Client: An aspartate on a helix of YpzA, an uncharacterized Bacillus subtilis protein, meets both a lysine and a leucine of a designed nanobody.

The target sequence: MTSEFHNEDQTGFTDKRQLELAVETAQKTTGAATRGQSKTLVDSAYQAIEDARELSQSEELAALDDPEFVKQQQQLLDDSEHQLDEFKE

The starting nanobody: QLQLVESGGGLVQAGGSMRLSCAASGTSFPYSMGWHRQAPGKQRELVAKILFKRTVYDDSVKGRFTISRDNTKNTVYLQMNSLKVEDTAVYYCAAKTFGPEFQDYWGQGTQVTVSS

A model of the two together, with the target as the first chain:
């Protein structure tokens, strides 16, 4: 029985949880941008997506024996980016 | 709500060093903090940021600039070494928070001028 729990570290968040929170923020920001129709919200949404992608590249996540977790999170980011791209002229 | 207060900046000779500080105050948790810069006639660009504990640098500043964060004070620092004239810009502190109505927060900016 192998545990995949990594340190809940100095910030109180595991690496998985950090990525999940960043992806959730990206999804919510994308939704707000498409509803609010402002350049500021669009810029914020793209930045949130980029932040989450940066977190998804961590060596700690790559070392997890859970290849589907990172792939799933990256797919959610792709979906958000696609939604944002279609909204943006 | 979050307010960002920048300090530091000013005039420095090429090859010199400078340290910028940005203190965040408010009730929201800023999971992302960092610095952007805007030179005259150019678009604002990322310099460095901290996402939780992960650092990200623009390629043009790697090895010269160091970003760090004191979570007990919600303060981020940018140590700029080996400054070049091309580093001249207005430097803006930026932060992003969690929440149902998340927002980007920006400081007012501080001028950094590198003379040859």
């Amino acid at each position: 029985m192998t545990s995949e729990f990594h340190n809940e570290d100095q910030t109180g968040f595991t690496d998985k949880r950090q990525l999940e929170l960043a992806v959730e923020t990206a999804q919510k920001t994308t939704g707000a941008a498409t509803r609010g129709q402002s350049k500021t919200l669009v810029d914020s949404a793209y930045q949130a997506i980029e932040d989450a992608r940066e977190l998804s590249q961590s060596e700690e996540l790559a070392a997890l024996d859970d290849p589907e977790f990172v792939k799933q999170q990256q797919q959610l980011l792709d979906d958000s980016e696609h939604q944002l791209d279609e909204f943006k002229e | 709500q979050l307010q960002l207060v920048e300090s530091g900046g000013g005039l420095v000779q090429a090859g010199g060093s400078m340290r910028l500080s940005c203190a965040a105050s408010g009730t929201s948790f800023p999971y992302s903090m960092g610095w952007h810069r805007q030179a005259p006639g150019k678009q604002r660009e990322l310099v460095a940021k901290i996402l939780f504990k992960r650092t990200v640098y623009d390629d043009s500043v790697k090895g010269r600039f160091t970003i760090s964060r004191d979570n007990t004070k919600n303060t981020v620092y940018l140590q700029m070494n080996s400054l070049k004239v091309e580093d001249t810009a207005v430097y803006y502190c930026a932060a992003k928070t969690f929440g149902p109505e998340f927002q980007d927060y920006w400081g007012q900016g501080t001028q950094v001028t590198v003379s040859s």

Consultant: That is target Asp51, which forms a salt bridge with binder Lys49 and lies against binder Leu51. Numbering is sequential along each chain, not an antibody scheme. All structures and binding effects here come from computed predictions rather than laboratory measurements. Each variant is compared with the baseline, the best design so far.

Client: I'm curious whether Y31S leaves the target bound more firmly than the starting design does.

Consultant: No, far less firmly, by prediction. Binder Tyr31 in CDR1 rests against target Thr25, and with serine the nanobody has no reliable placement. The small side chain probably cannot fill the space the ring occupies.

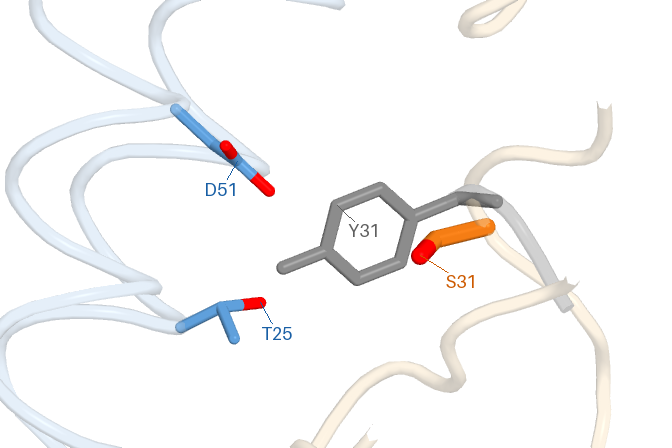
Y31S near target Thr25 and Asp51, with the old side chain gray, the new one orange and target residues blue. Throughout, dashed lines are the polar contacts of just the one model drawn; a bond that most other predictions lack is treated as absent in the text.

Client: Does K96R disrupt the binder's association with the target?

Consultant: No, predicted association improves, and this becomes the baseline. In CDR3, arginine gives up lysine's hydrogen bond to target Ser44, keeps the packing against Gln47 and Ala48, and adds a salt bridge to Asp51. Binder Ser32 also gains a hydrogen bond to that aspartate. Arginine's longer reach plausibly helps surround the carboxylate with partners.

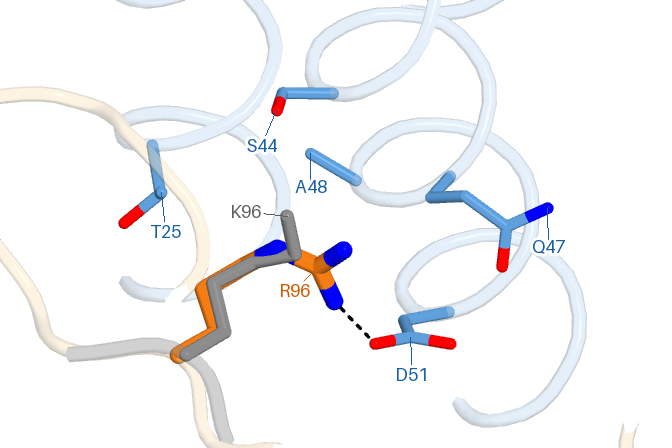
K96R with target Thr25, Ser44, Gln47, Ala48 and Asp51.

Client: Evaluate the effect of R54V on affinity.

Consultant: No discernible effect is predicted, so the baseline stays. Binder Arg54 in CDR2 holds target Glu54 through a salt bridge and a hydrogen bond to its backbone. Valine instead touches target Leu55 and uses its own backbone to bond with Glu4, while binder Lys49 picks up Glu54. These exchanges may cancel out.

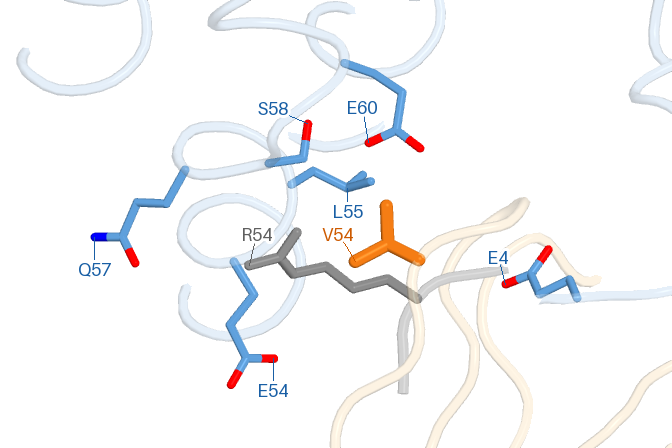
R54V with target Glu4, Glu54, Leu55 and Ser58.

Client: Does the K53S variant bind more tightly than the baseline?

Consultant: No, modelled binding is essentially unchanged, and lysine is kept. Binder Lys53 has no steady partner in this baseline, and serine only grazes target Asp9, so little seems to be at stake.

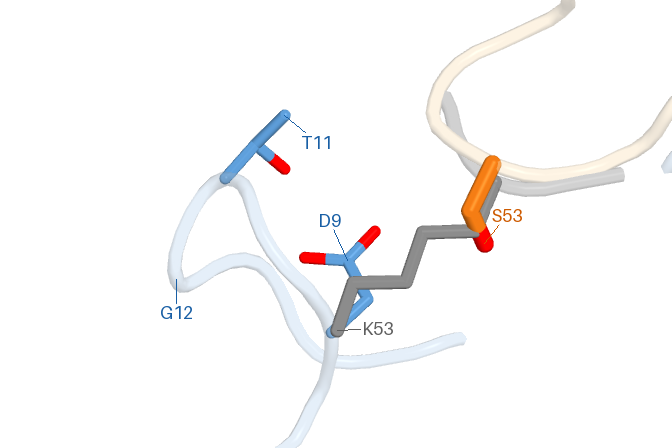
K53S with target Asp9, Thr11 and Gly12.

Client: Is F98L beneficial, detrimental or neutral?

Consultant: Beneficial in the prediction, and it joins K96R in the baseline. Leucine in CDR3 touches target Phe13 and Leu21, just as phenylalanine does. Elsewhere, binder Phe52 reaches target Leu21, binder Arg54 meets target Leu55, and binder Lys53 forms a salt bridge with target Asp15. The smaller hydrophobic side chain may let CDR2 settle closer.

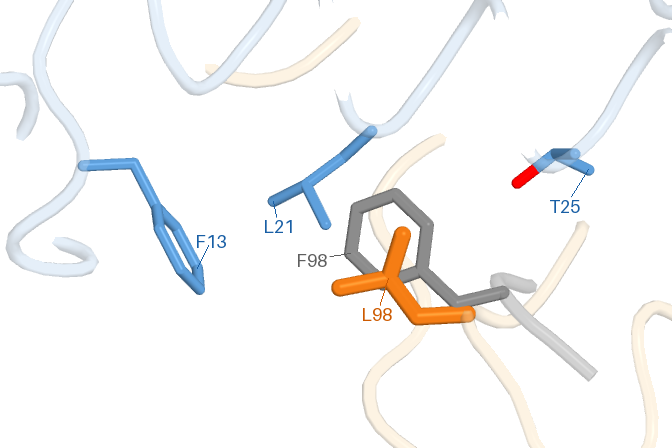
F98L with target Phe13, Leu21 and Thr25.

Client: Does F52A leave the target held more firmly?

Consultant: No, the predicted hold is far weaker. Binder Phe52 covers a largely nonpolar patch made of target Phe13, Gln18, Leu21 and Leu55. Alanine yields no dependable complex, presumably because a methyl group covers so little of that surface.

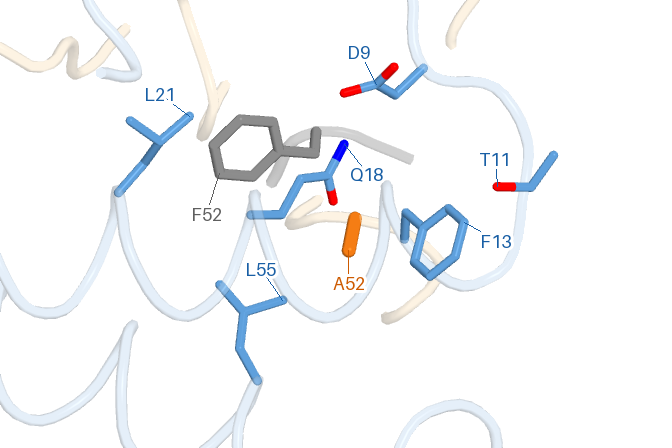
F52A with target Phe13, Gln18, Leu21 and Leu55.

Client: Does D104Y disrupt the association?

Consultant: Probably, though the prediction leaves some doubt, and aspartate stays. Binder Asp104 hydrogen-bonds to target Ser44, whereas tyrosine only brushes Ser44 and Gln47. Binder Arg96 switches to Ser44 and loses its salt bridge with target Asp51, which may be the real cost.

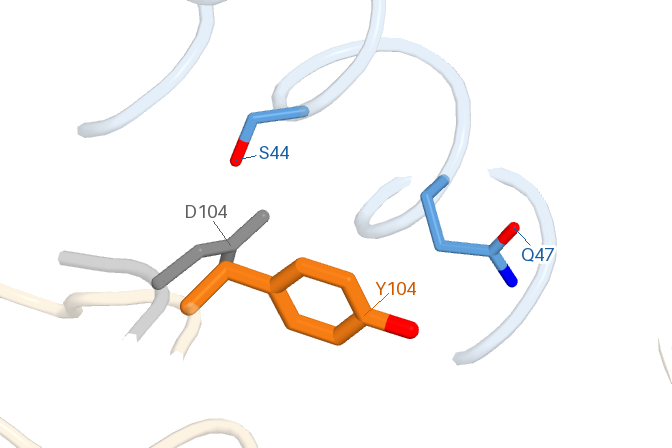
D104Y with target Ser44 and Gln47.

Client: What does L51Y do to affinity?

Consultant: Predicted affinity falls sharply. Binder Leu51 fits against target Asp51, Glu54 and Leu55, and no trustworthy arrangement emerges with tyrosine. The larger ring is probably too bulky for this spot on the helix.

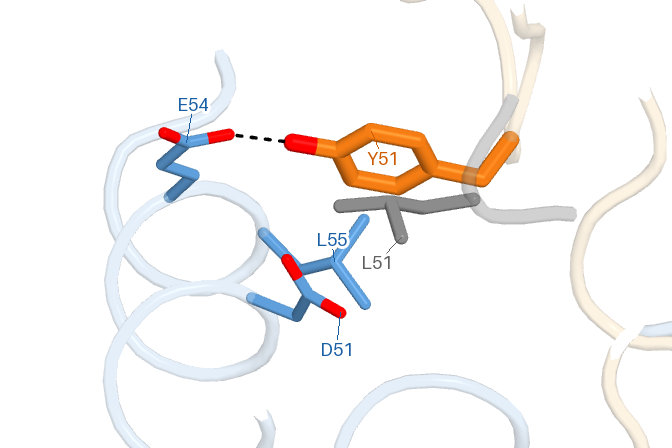
L51Y with target Asp51, Glu54 and Leu55.

Client: Does the F52Q variant bind more tightly?

Consultant: No, binding is expected to be far weaker. Glutamine leaves the docking uncertain, although it is longer than alanine. A flexible, polar amide seems a poor substitute for the ring against target Phe13, Leu21 and Leu55.

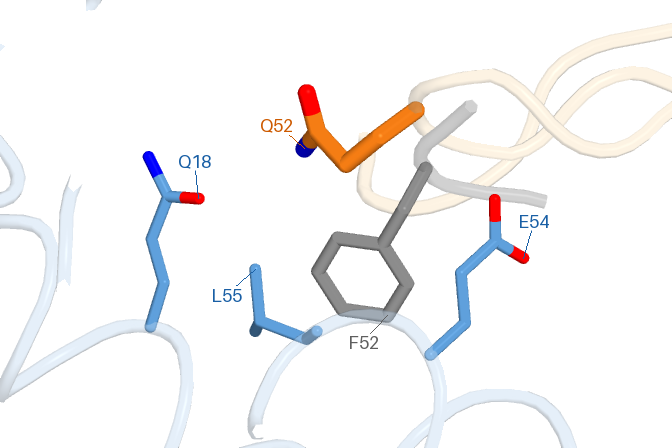
F52Q with target Gln18, Glu54 and Leu55, the old binder laid onto the new pose.

Client: Which label suits K53Y: beneficial, detrimental or neutral?

Consultant: Detrimental, as computed. Binder Lys53 now has a salt bridge with target Asp15, which tyrosine trades for packing and hydrogen bonds at the target loop residues Asp9 and Thr11. Binder Arg54 also loses some contact with target Glu54. The new loop contacts apparently fail to repay those losses.

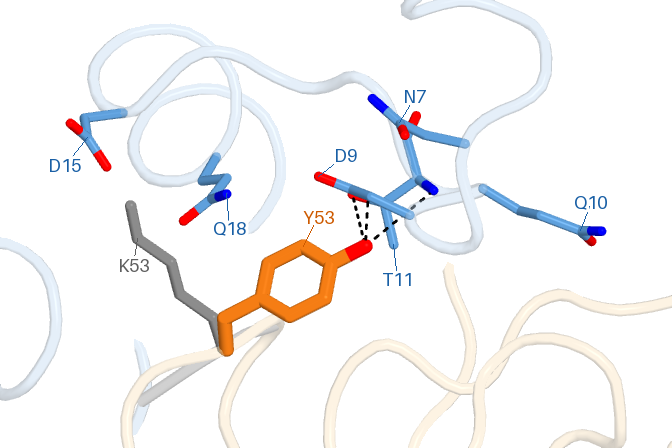
K53Y with target Asp9, Thr11 and Asp15.

Client: I wonder whether R54K leaves the target bound more firmly.

Consultant: No, about as firmly in the model, so it is not adopted. Lysine still lies against target Glu54 and Leu55 but lacks arginine's salt bridge and hydrogen bond. Those bonds may be worth little, or a new salt bridge between binder Lys53 and target Glu8 may compensate.

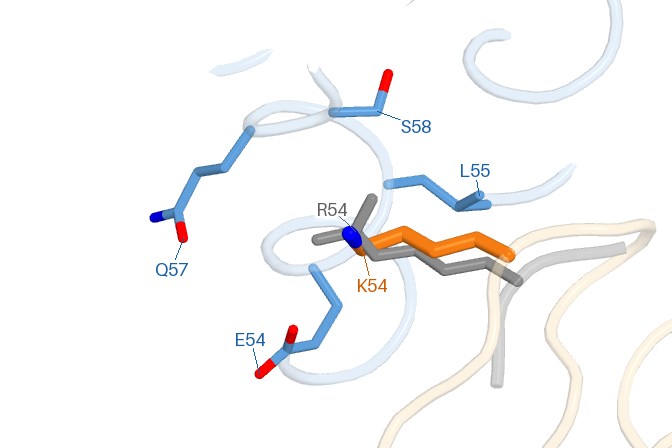
R54K with target Glu54, Leu55, Gln57 and Ser58.

Client: Does L51G disrupt the binder's association with the target?

Consultant: Yes, predicted association suffers badly. Glycine removes the side chain that lies against target Asp51, Glu54 and Leu55, and the nanobody's position becomes doubtful. Since tyrosine also does poorly, this spot seems to need a nonpolar group of about leucine's size.

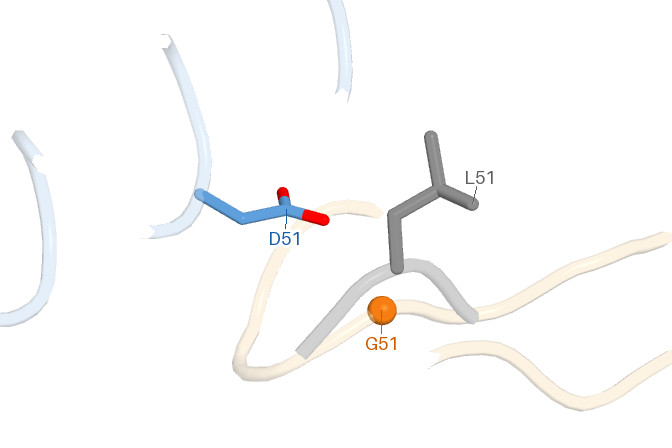
L51G with target Asp51, the old binder laid onto the new pose.

Client: What is the effect of R54V on affinity now that the baseline carries F98L?

Consultant: Predicted affinity increases, and the replacement enters the baseline. Valine drops arginine's bonds to target Glu54 but keeps touching Leu55 and Ser58, while binder Lys53 reaches target Glu60 and binder Phe102 meets target Thr29. Binder Phe52 loses some packing, so contacts alone do not clearly explain the gain. The same replacement is neutral without F98L, which suggests that its value depends on how the other loops sit.

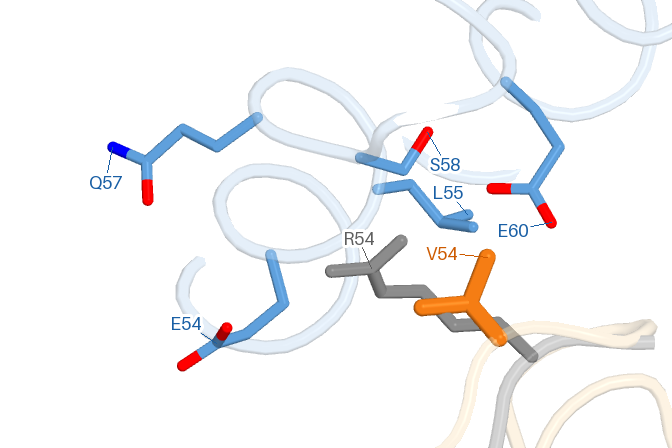
R54V with target Glu54, Leu55, Ser58 and Glu60.

Client: Is the F52Y variant a tighter binder than the baseline?

Consultant: No, computed binding is much weaker. Binder Phe52 rests on target Gln18 and Leu55 in this baseline, and adding just a hydroxyl leaves no convincing bound structure. Together with alanine and glutamine, this suggests a site that needs a nonpolar ring and has little room to spare.

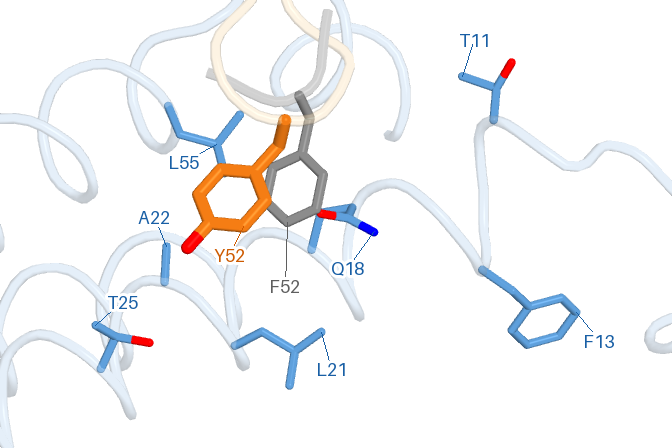
F52Y with target Phe13, Gln18, Leu21 and Leu55.

Client: Would you call S32Y beneficial, detrimental or neutral?

Consultant: Strongly detrimental, as predicted. Binder Ser32 hydrogen-bonds to target Asp51, which tyrosine hardly reaches. The nanobody shifts, its Tyr31 takes up the aspartate, and its Lys49 loses the salt bridge there. A large ring probably crowds this polar cluster.

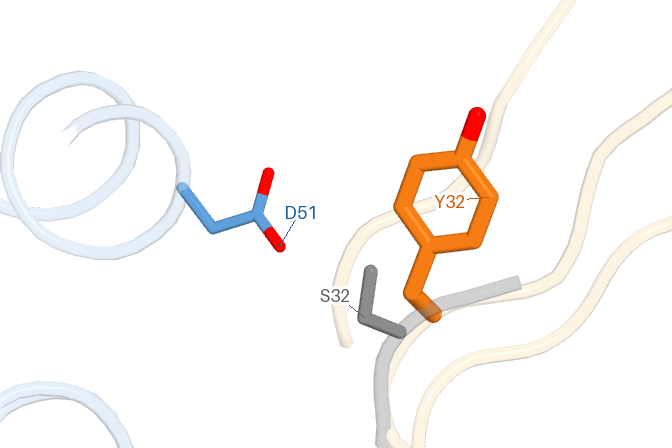
S32Y with target Asp51.

Client: I'm curious whether F102I gives a firmer hold on the target.

Consultant: No, a looser one is expected. Isoleucine keeps binder Phe102's contacts with target Lys28 and Thr29 and adds Thr25, so the local contacts show no obvious loss. Farther away, binder Lys53 parts from target Asp15 and Glu60, which may contribute.

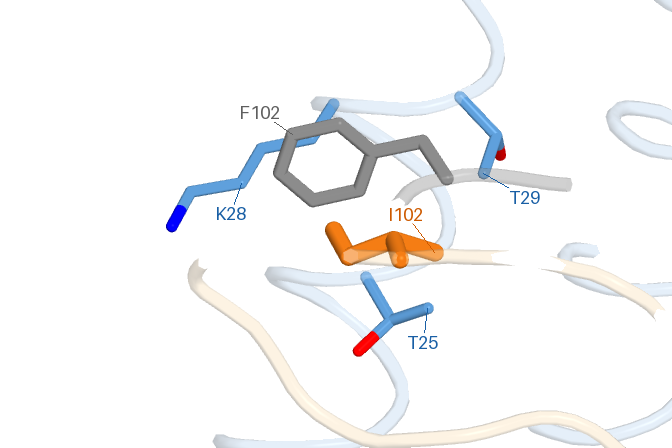
F102I with target Thr25, Lys28 and Thr29.

Client: Is association disrupted by K49D?

Consultant: Yes, severely, in the prediction. Binder Lys49 pairs with target Asp51, and with aspartate the model cannot place the nanobody with any assurance. Reversing the charge likely turns attraction into repulsion beside the target's acidic Glu50, Asp51 and Glu54.

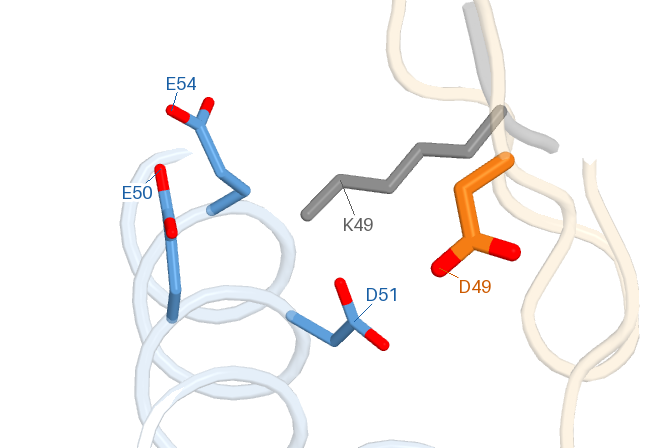
K49D with target Glu50, Asp51 and Glu54.

Client: Evaluate how R96T affects affinity.

Consultant: Computed affinity decreases greatly. Binder Arg96 stretches across target Thr25, Gln47 and Ala48 and pairs with Asp51, whereas threonine gives no settled binding mode. With arginine ahead of lysine and threonine doing poorly, both length and positive charge appear to matter.

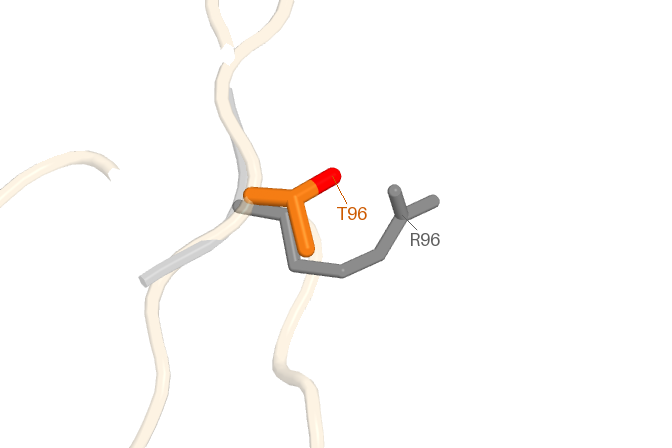
R96T with the old binder laid onto the new pose and no target residues drawn.

Client: Does the F102N variant bind more tightly than the baseline?

Consultant: No, modelled binding is slightly weaker. Asparagine gives up the contact with target Lys28 but touches Thr25 and hydrogen-bonds to Thr29. That bond may partly offset losing the ring. Since isoleucine fares worse, hydrophobicity alone does not seem to govern this position.

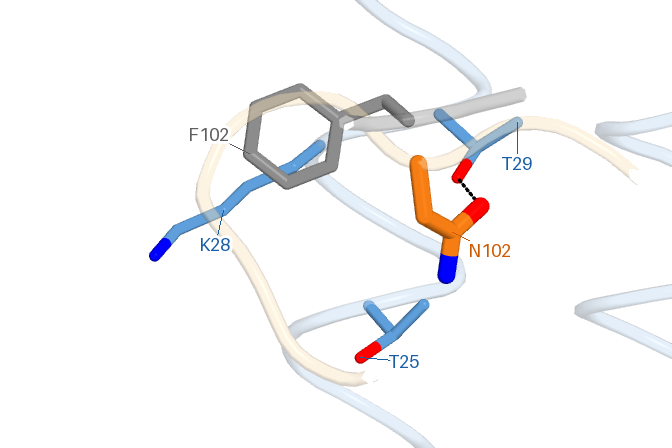
F102N with target Thr25, Lys28 and Thr29.

Client: Which design comes out best overall?

Consultant: K96R+F98L+R54V, which is predicted to bind far better than the start, with moderate confidence in its modelled interface.

Its sequence: QLQLVESGGGLVQAGGSMRLSCAASGTSFPYSMGWHRQAPGKQRELVAKILFKVTVYDDSVKGRFTISRDNTKNTVYLQMNSLKVEDTAVYYCAARTLGPEFQDYWGQGTQVTVSS

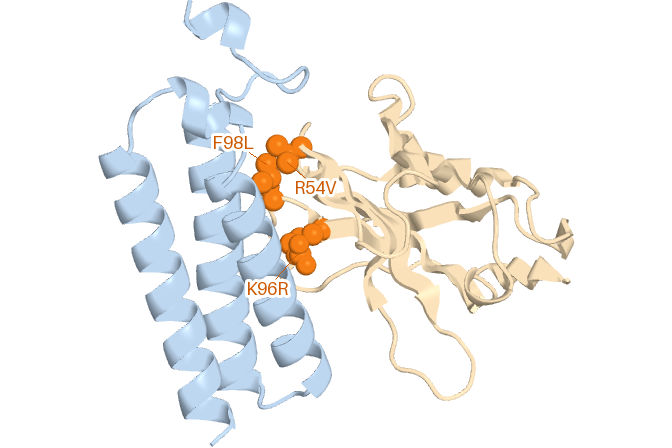
The whole final complex, with the target pale blue, the binder pale orange and side chains that differ from the start as orange spheres.

Client: What does this target want from a binder?

Consultant: The predictions favor surrounding target Asp51 with complementary partners: positive charges from binder Lys49 and Arg96, and a small hydrogen-bond donor at Ser32. They also favor closely fitted packing, with binder Leu51 and Phe52 against target Leu55, and the ring of binder Tyr31 against the helix bearing target Ala22 and Thr25.

Around that core, they prefer leucine at binder position 98 and, alongside it, valine at 54. Binder Lys53, Phe102 and probably Asp104 are worth keeping. The predictions argue against a negative charge at binder position 49, a short side chain at 31 or 96, tyrosine at 32, tyrosine or glycine at 51, and a smaller or more polar residue at 52.